# Designing an antibody Fv against barrier-to-autointegration factor A

Target, barrier-to-autointegration factor A: MSSTSQKHRDFVAEPMGEKSVQCLAGIGEALGHRLEEKGFDKAYVVLGQFLVLKKDEELFKEWLKDICSANAKQSRDCYGCLKEWCDAFL

Starting Fv: VH: QVQLQQSGPRLVRPSQTLSLTCAISGDSISKSKAWWSWIRQSPSRGLEWLGRTYVSSRIYNYYAVSVKSRITVNPDTSRNQFTLQLNSVTPEDTALYYCARSGSGGLSPLAFYYWGQGTLVTVSS VL: QSALTQPASVSGSPGQSITISCTGTSSDVEDVYSVSWYQQHPDKAPKVLLYDDNKRPSGVSSRFSGSKSGNTASLTISGLQAEDQADYHCSSFIRGQRFVFGGGTKLTVL

Predicted complex (target, then binder):
Amino acid sequence: MSSTSQKHRDFVAEPMGEKSVQCLAGIGEALGHRLEEKGFDKAYVVLGQFLVLKKDEELFKEWLKDICSANAKQSRDCYGCLKEWCDAFL
Amino acid sequence: QVQLQQSGPRLVRPSQTLSLTCAISGDSISKSKAWWSWIRQSPSRGLEWLGRTYVSSRIYNYYAVSVKSRITVNPDTSRNQFTLQLNSVTPEDTALYYCARSGSGGLSPLAFYYWGQGTLVTVSS
Amino acid sequence: QSALTQPASVSGSPGQSITISCTGTSSDVEDVYSVSWYQQHPDKAPKVLLYDDNKRPSGVSSRFSGSKSGNTASLTISGLQAEDQADYHCSSFIRGQRFVFGGGTKLTVL
Repeated sequence: MSSTSQKHRDFVAEPMGEKSVQCLAGIGEALGHRLEEKGFDKAYVVLGQFLVLKKDEELFKEWLKDICSANAKQSRDCYGCLKEWCDAFL
Repeated sequence: QVQLQQSGPRLVRPSQTLSLTCAISGDSISKSKAWWSWIRQSPSRGLEWLGRTYVSSRIYNYYAVSVKSRITVNPDTSRNQFTLQLNSVTPEDTALYYCARSGSGGLSPLAFYYWGQGTLVTVSS
Repeated sequence: QSALTQPASVSGSPGQSITISCTGTSSDVEDVYSVSWYQQHPDKAPKVLLYDDNKRPSGVSSRFSGSKSGNTASLTISGLQAEDQADYHCSSFIRGQRFVFGGGTKLTVL
């Protein structure tokens, strides 16, 4: 397993509550604002979409690319963050 | 001010169950959105994190691999406390046991800010 | 076996700066990340000095600072004082919602 970011570790360390979408690994200010414009302002809203896609890696990464223009690394990081969070708390 | 007060027996015989209690004052285990841990310390192993619990719409528990098969950490929301149960103890479980809180109140869930006073438990026949 | 390696002891004279290292192994800790540091005087519970590698809680002296480079975190104590004589522990959050501690470092102020 390659190294993980501090943002990833912070996110998976506790239930997400009302955390901003920008708390997700891979989702910085630019992607966060694009997601917010589309109504995805909380991490739990993005989690909702992840769950609708049944946690499918390729479908989720393609959705993220389509909705906010995430690149491959950003998509992979966000997917991994949500997957690990779900394994711990869902 | 948050305070953690420990209680429990100080002598336990091998193969028995070690049980300790950490009572919480100045905070609420059910409402704090904090993690509550047990950590022990011995001269040979130093500090060793054993496990933690988080209370929300459900209870989350995580345990160190070394004790996973023998440990239970139980929150008790009605008494505002949490307990450690460690089964099948051996002399290697002799240690100073601490409870601790991490997270909540703007504090990181990744560090232990409040600690109990410690309980020295000896496992001996 | 500790997944985080610390020197067993370090020493310094009053007024000096000292540094204590904390290095992750390649087994269960792939990176030393989100490191916390604790000071422990004899017969006392540990007290948090730093979290998230370099952040100080309220009430902790600015003489304590932290850094991280690669898989090694460092605690630096500047302006060493007699009351700094204590044990120092690092910890890290790791995969699986777990924590590991270093073996501890005894600081002697000469």

The site joins the target's N-terminal stretch, from S3 through a helix to the loop residues E14 and P15, with its C-terminal helix around A88 and F89. Binder residues are marked HC (heavy chain) or LC (light chain) and numbered sequentially along each chain, not by an antibody scheme. Unmarked residues belong to the target.

Initially, HC W35, HC Y54 and HC Y60 cover P15 and F89. HC P109, HC L110 and LC F93 surround A13, LC Y33 lies along S5, Q6 and R9, and LC Q97 reaches from the V12 backbone to A88 and F89. All structures and effects here are computed predictions, and no binding has been measured.

## 1. HC 35 and 54, LC 34

The HC takes W to S at position 35 and Y to A at position 54, and the LC takes S to T at position 34. The mutant is predicted to bind much more weakly than the start and cannot be placed reliably. The tryptophan in CDR-H1 touches F89 and hydrogen-bonds to the A13 backbone, while the tyrosine in CDR-H2 covers P15. Small side chains probably cannot reach these surfaces.

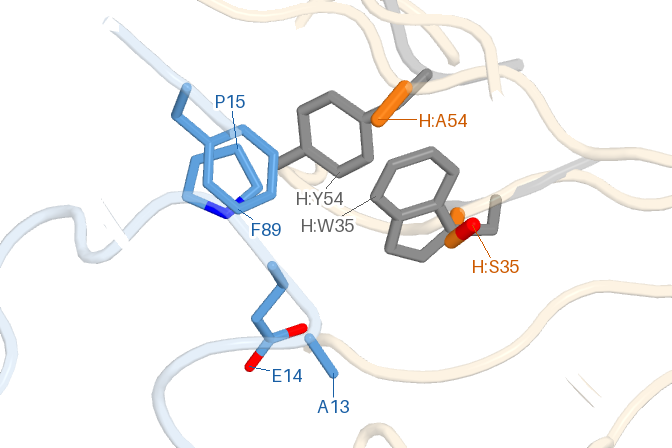
HC W35 to S and HC Y54 to A near A13, P15 and F89, with old side chains gray, new ones orange and target residues blue. Here and below, any dashes link polar atoms that lie close in one sampled model; the description keeps to bonds found in a majority of the models.

## 2. LC 93 and 99

CDR-L3 receives F to L at position 93 and F to A at position 99. The calculation strongly disfavors the pair and finds no dependable pose. LC F93 rests on A13, whereas LC F99 has no lasting target contact and may instead support the loop.

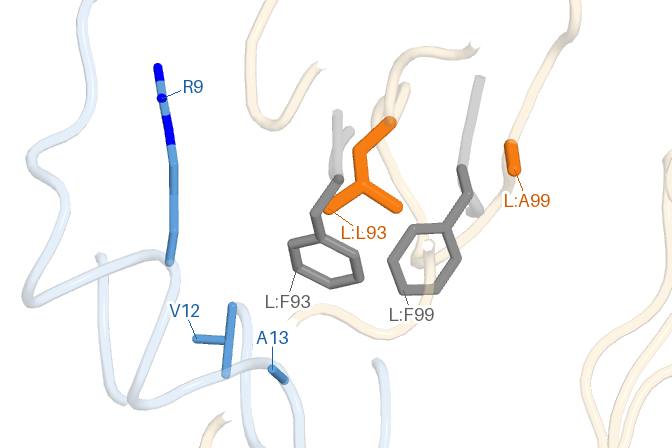
LC F93 to L and LC F99 to A, with R9, V12 and A13.

## 3. LC 33 and 93

The LC mutations are Y to F at position 33 and F to Y at position 93. Together they are predicted to be neutral, so the start remains the running best. LC F33 only grazes R9, while LC Y93 trades packing on A13 for a hydrogen bond to E84, and LC D31 gains backbone bonds with T4. Gains and losses may cancel.

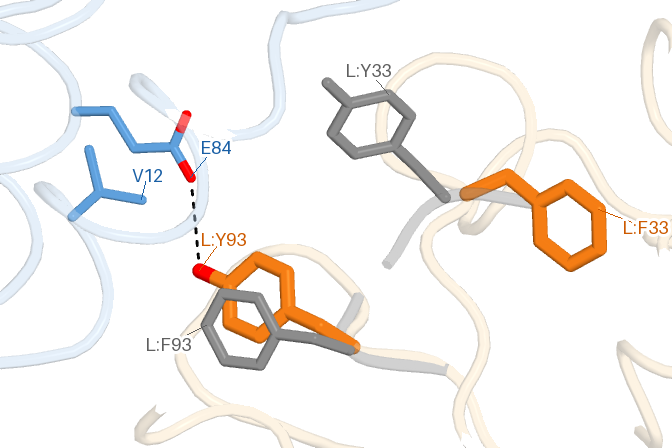
LC Y33 to F and LC F93 to Y near V12 and E84, with the old binder laid onto the new pose.

## 4. LC 33 and 34

CDR-L1 receives Y to N at position 33 and S to Y at position 34. The predicted effect is strongly negative, and the complex becomes uncertain. The ring lying along S5, Q6 and R9 is gone, and a ring at the next position, which had no stable contact, apparently cannot substitute.

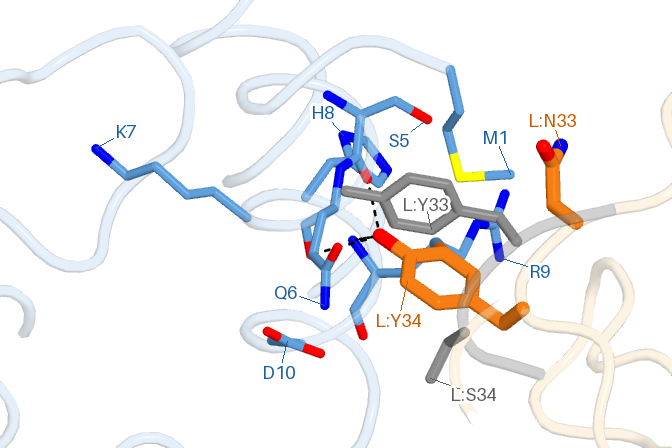
LC Y33 to N and LC S34 to Y beside target residues including S5, Q6 and R9.

## 5. HC 110, LC 52

This mutant combines L to D at HC position 110 with D to S at LC position 52. Predicted binding is about unchanged, and neither is kept. HC D110 gives up the leucine's contact with A13, while LC S52 removes a negative charge near D10. That relief, along with new hydrogen bonds from LC Y33 to R9 and E84, may offset the lost packing.

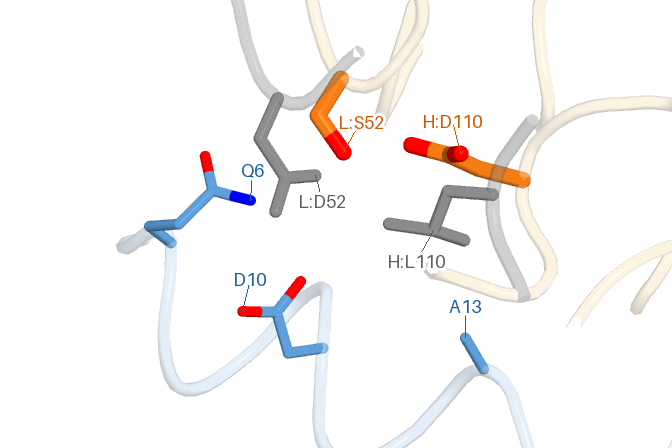
HC L110 to D and LC D52 to S, with Q6, D10 and A13.

## 6. HC 54, LC 32

Y to W at HC position 54 accompanies V to Y at LC position 32. The mutant is predicted to bind more tightly and becomes the running best. The larger ring of HC W54 covers E14 as well as P15. HC W35 also reaches E14, and LC Y33 hydrogen-bonds to R9 and E84. LC position 32 makes no steady contact before or after, though an indirect contribution remains possible.

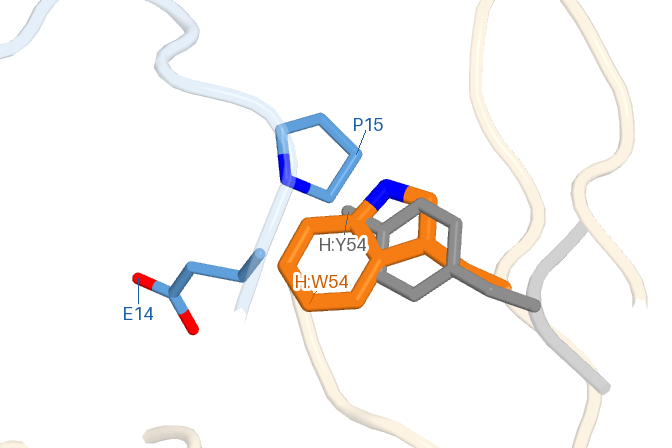
HC Y54 to W beside E14 and P15.

## 7. HC 52, LC 33

The mutations are R to W at HC position 52 and Y to T at LC position 33. They are predicted to be deleterious. HC R52 only brushes A13 in the running best, and tryptophan finds no stable partner. LC T33 keeps the backbone bond to R9 but loses the tyrosine's packing on R9, V12 and E84 and its hydrogen bond to E84, plausibly the greater cost.

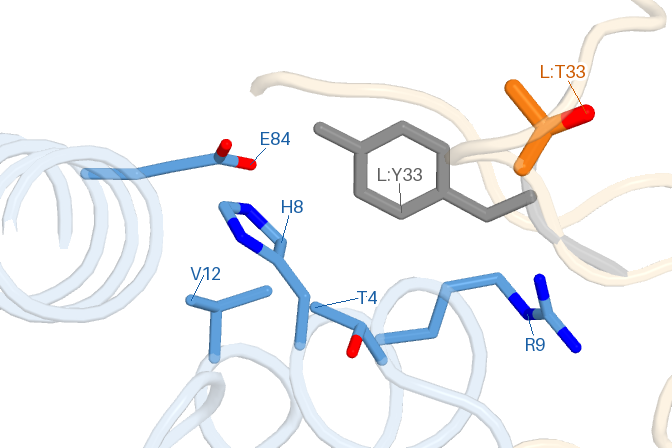
LC Y33 to T, with R9, V12 and E84.

## 8. HC 54, LC 97

W to Y at HC position 54 is paired with Q to A at LC position 97. Much weaker binding is predicted, with no trustworthy pose. Alanine cannot reproduce the glutamine's hydrogen bond to the V12 backbone and offers little to A88 and F89. Since the starting design docks with HC Y54, the loss of LC Q97 is the likelier cause.

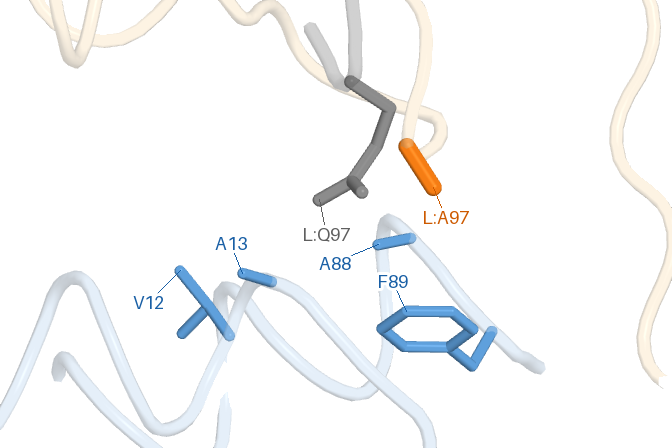
LC Q97 to A among V12, A13, A88 and F89.

## 9. HC 54, LC 30 and 52

The HC takes W to R at position 54, and the LC takes E to L at position 30 and D to Y at position 52. This set is strongly disfavored by the calculation. HC R54 forms a salt bridge with E14, and LC Y52 replaces a like-charge pairing with a hydrogen bond to D10. However, LC L30 loses the glutamate's hold on S3, and HC Y60 loses its bond to the F89 backbone. These mixed changes do not readily explain so large a drop.

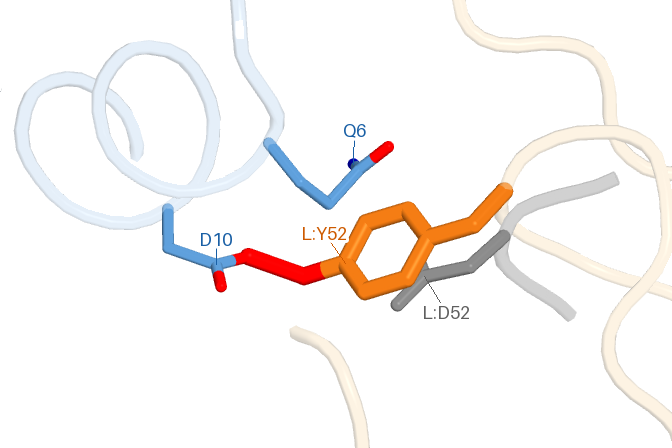
LC D52 to Y beside Q6 and D10.

## 10. HC 60, LC 93

Here Y to V at HC position 60 joins F to I at LC position 93. The pair is predicted to be highly deleterious and leaves the pose unresolved. HC Y60 spans P15 and F89 and bonds to the F89 backbone, while LC F93 meets A13. Shorter, branched side chains probably fill these spaces poorly.

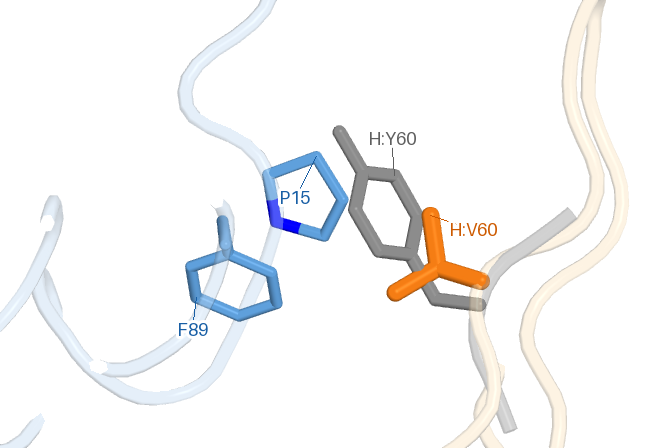
HC Y60 to V beside P15 and F89.

## 11. HC 54 and 109

The HC receives W to L at position 54 and P to Q at position 109. The predicted effect is positive, making this the running best. HC L54 keeps a nonpolar contact with P15 but leaves E14, to which HC Q109 in CDR-H3 now hydrogen-bonds, giving up the proline's contact with A13. Elsewhere, HC L107 settles against Q6 and R9, and HC R58 bonds to the L90 backbone.

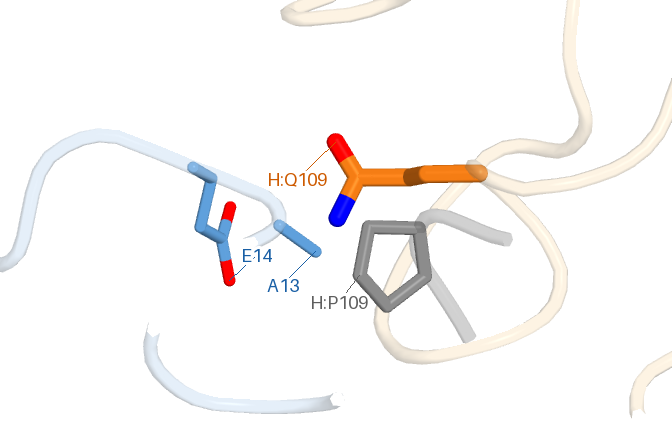
HC P109 to Q beside A13 and E14.

## 12. HC 54 and 110

The HC mutations are L to W at position 54 and L to M at position 110. This mutant is predicted to bind more weakly. HC W54 adds E14 to its P15 contact and HC M110 adds R9 to A13, although HC R58 lets go of L90. The contacts give no clear reason for the decline, but HC W54 and HC Q109 might compete for room at E14.

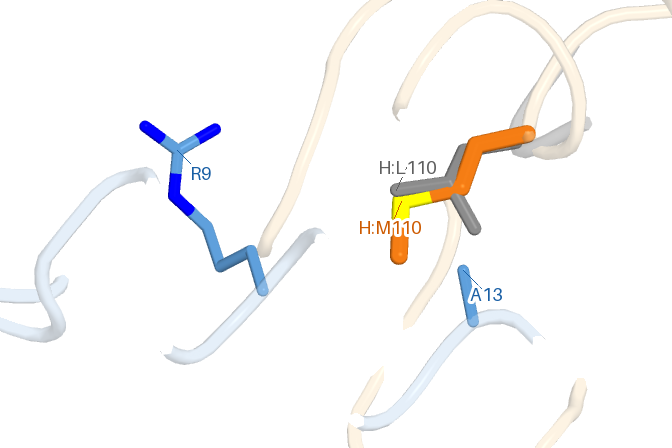
HC L110 to M beside R9 and A13.

## 13. HC 54, 109 and 110

The HC takes L to W at position 54, Q to P at position 109 and L to M at position 110. The calculation favors this combination, which becomes the running best. The pose shifts, HC P109 lies against A13 and E14, and LC E30 engages S3 and T4.

Only the proline separates this design from mutant 12, so it is preferred to glutamine in this setting. Only the methionine separates it from mutant 6, so that helps too, perhaps because its long, flexible side chain reaches R9 while still covering A13.

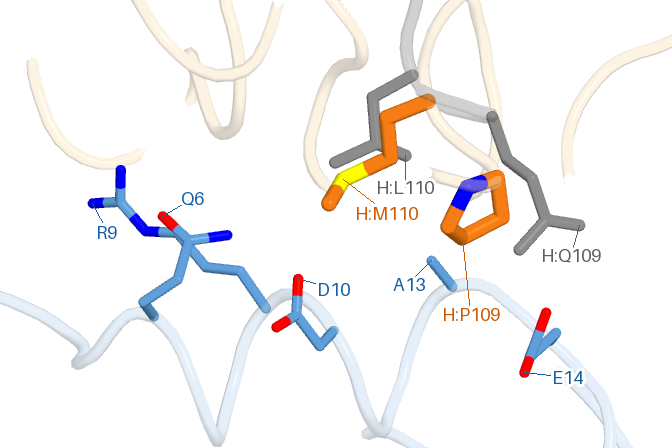
HC L110 to M and HC Q109 to P, with R9, A13 and E14.

## 14. LC 33 and 93

The LC receives Y to F at position 33 and F to K at position 93. The predicted effect is strongly negative. Lacking the hydroxyl that bonds to E84, LC F33 also leaves V12 and scarcely meets R9. LC K93 bonds to the V12 backbone, but both this position and HC M110 lose contact with A13. A charge probably suits that nonpolar patch poorly.

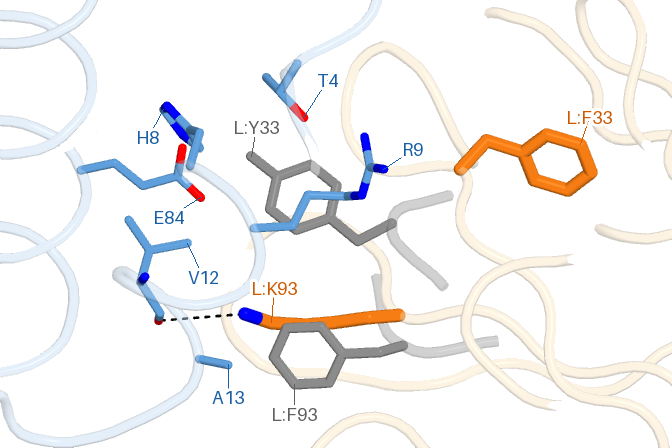
LC Y33 to F and LC F93 to K, with R9, V12, A13 and E84.

## 15. LC 33 and 93

The LC mutations are Y to K at position 33 and F to V at position 93. Binding is predicted to be far weaker, and no reliable arrangement emerges. Lysine could in principle pair with E84, but removing both rings presumably sacrifices too much packing on R9, V12 and A13.

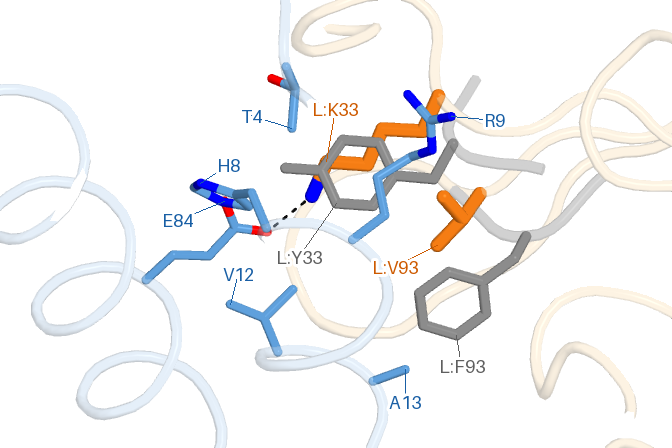
LC Y33 to K and LC F93 to V, with R9, V12, A13 and E84.

## 16. LC 32, 33 and 97

The LC takes Y to H at position 32, Y to S at position 33 and Q to K at position 97. The calculation heavily disfavors the mutant. LC S33 retains the backbone bond to R9 without the ring's packing, and LC K97 bonds to the backbone of D87 instead of V12. LC E30 loses contacts with S3, T4 and R9. New contacts from LC H32 to T4 and E84 apparently cannot compensate.

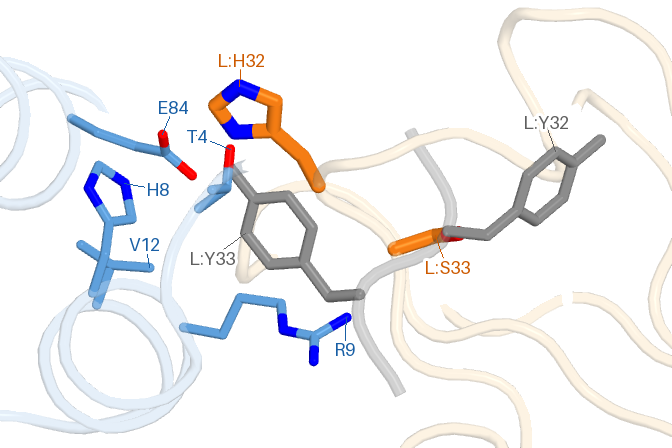
LC Y32 to H and LC Y33 to S, with T4, R9, V12 and E84.

## 17. HC 54, LC 97

W to N at HC position 54 comes with Q to I at LC position 97. The two are predicted to be strongly deleterious. HC N54 leaves E14 and only skims P15. LC I97 touches A13, A88 and F89, but its side chain cannot hydrogen-bond to V12, and HC W35 loses its bond to A13. The extra nonpolar contact seems insufficient to cover these losses.

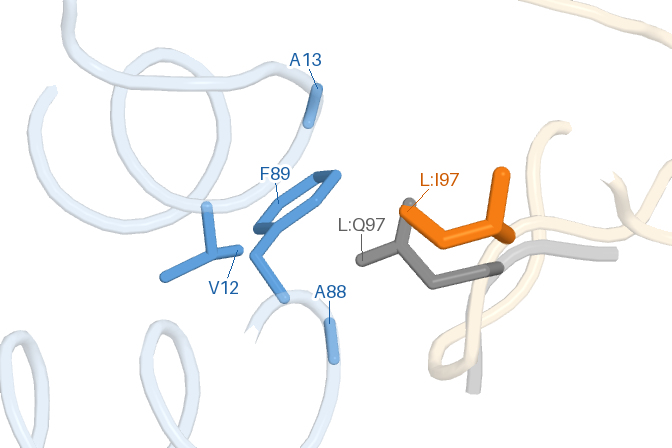
LC Q97 to I among V12, A13, A88 and F89.

## 18. HC 54, 58 and 109

The HC receives W to E at position 54, R to T at position 58 and P to L at position 109. The mutant is predicted to bind far more weakly and has no well-defined pose. HC R58 hardly touches F89 in the running best, so the other mutations look more consequential. Both alter the packing around E14, and glutamate may also repel it.

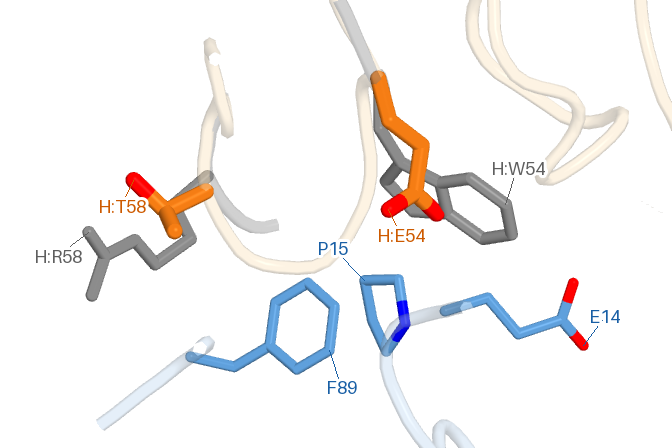
HC W54 to E and HC R58 to T near E14, P15 and F89, with the mutant laid onto the earlier design's pose.

## The final design and what the predictions favor

Mutant 13 is the overall best, with a confidently modelled interface and much tighter predicted binding than the start. It carries Y to W at HC position 54, L to M at HC position 110 and V to Y at LC position 32.

Final Fv: VH: QVQLQQSGPRLVRPSQTLSLTCAISGDSISKSKAWWSWIRQSPSRGLEWLGRTWVSSRIYNYYAVSVKSRITVNPDTSRNQFTLQLNSVTPEDTALYYCARSGSGGLSPMAFYYWGQGTLVTVSS VL: QSALTQPASVSGSPGQSITISCTGTSSDVEDYYSVSWYQQHPDKAPKVLLYDDNKRPSGVSSRFSGSKSGNTASLTISGLQAEDQADYHCSSFIRGQRFVFGGGTKLTVL

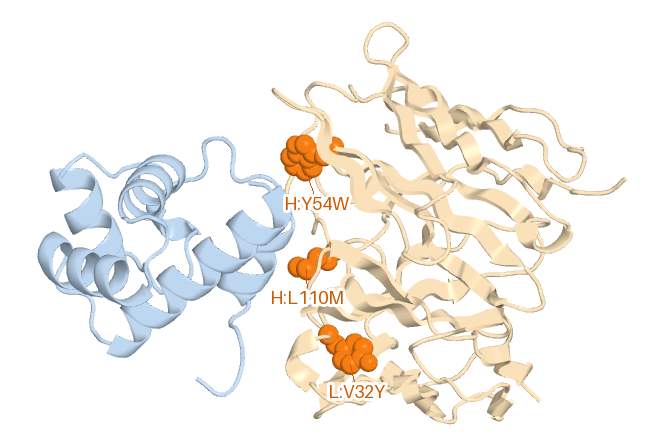
The whole final complex, with the target pale blue, the binder pale orange and side chains that differ from the start as orange spheres.

The predictions favor broad, largely nonpolar cover over A13, E14, P15 and F89. That means aromatics at HC 35, HC 60 and LC 93, and tryptophan at HC 54 with proline at HC 109 and methionine at HC 110. Leucine at HC 54 with glutamine at HC 109 is another favored pairing, so these positions are best judged together.

Around this core, the favored designs keep side chains that both pack and hydrogen-bond: tyrosine at LC 33 against R9, V12 and E84, glutamine at LC 97 against the V12 backbone and A88, and glutamate at LC 30 by the target's N-terminus.

Combinations that put a small or charged residue at HC 54, remove the ring at LC 33 or LC 93, or replace LC Q97 are all disfavored, although none of those mutations is tested alone. A new salt bridge or hydrogen bond does not by itself ensure tighter predicted binding when existing packing is lost.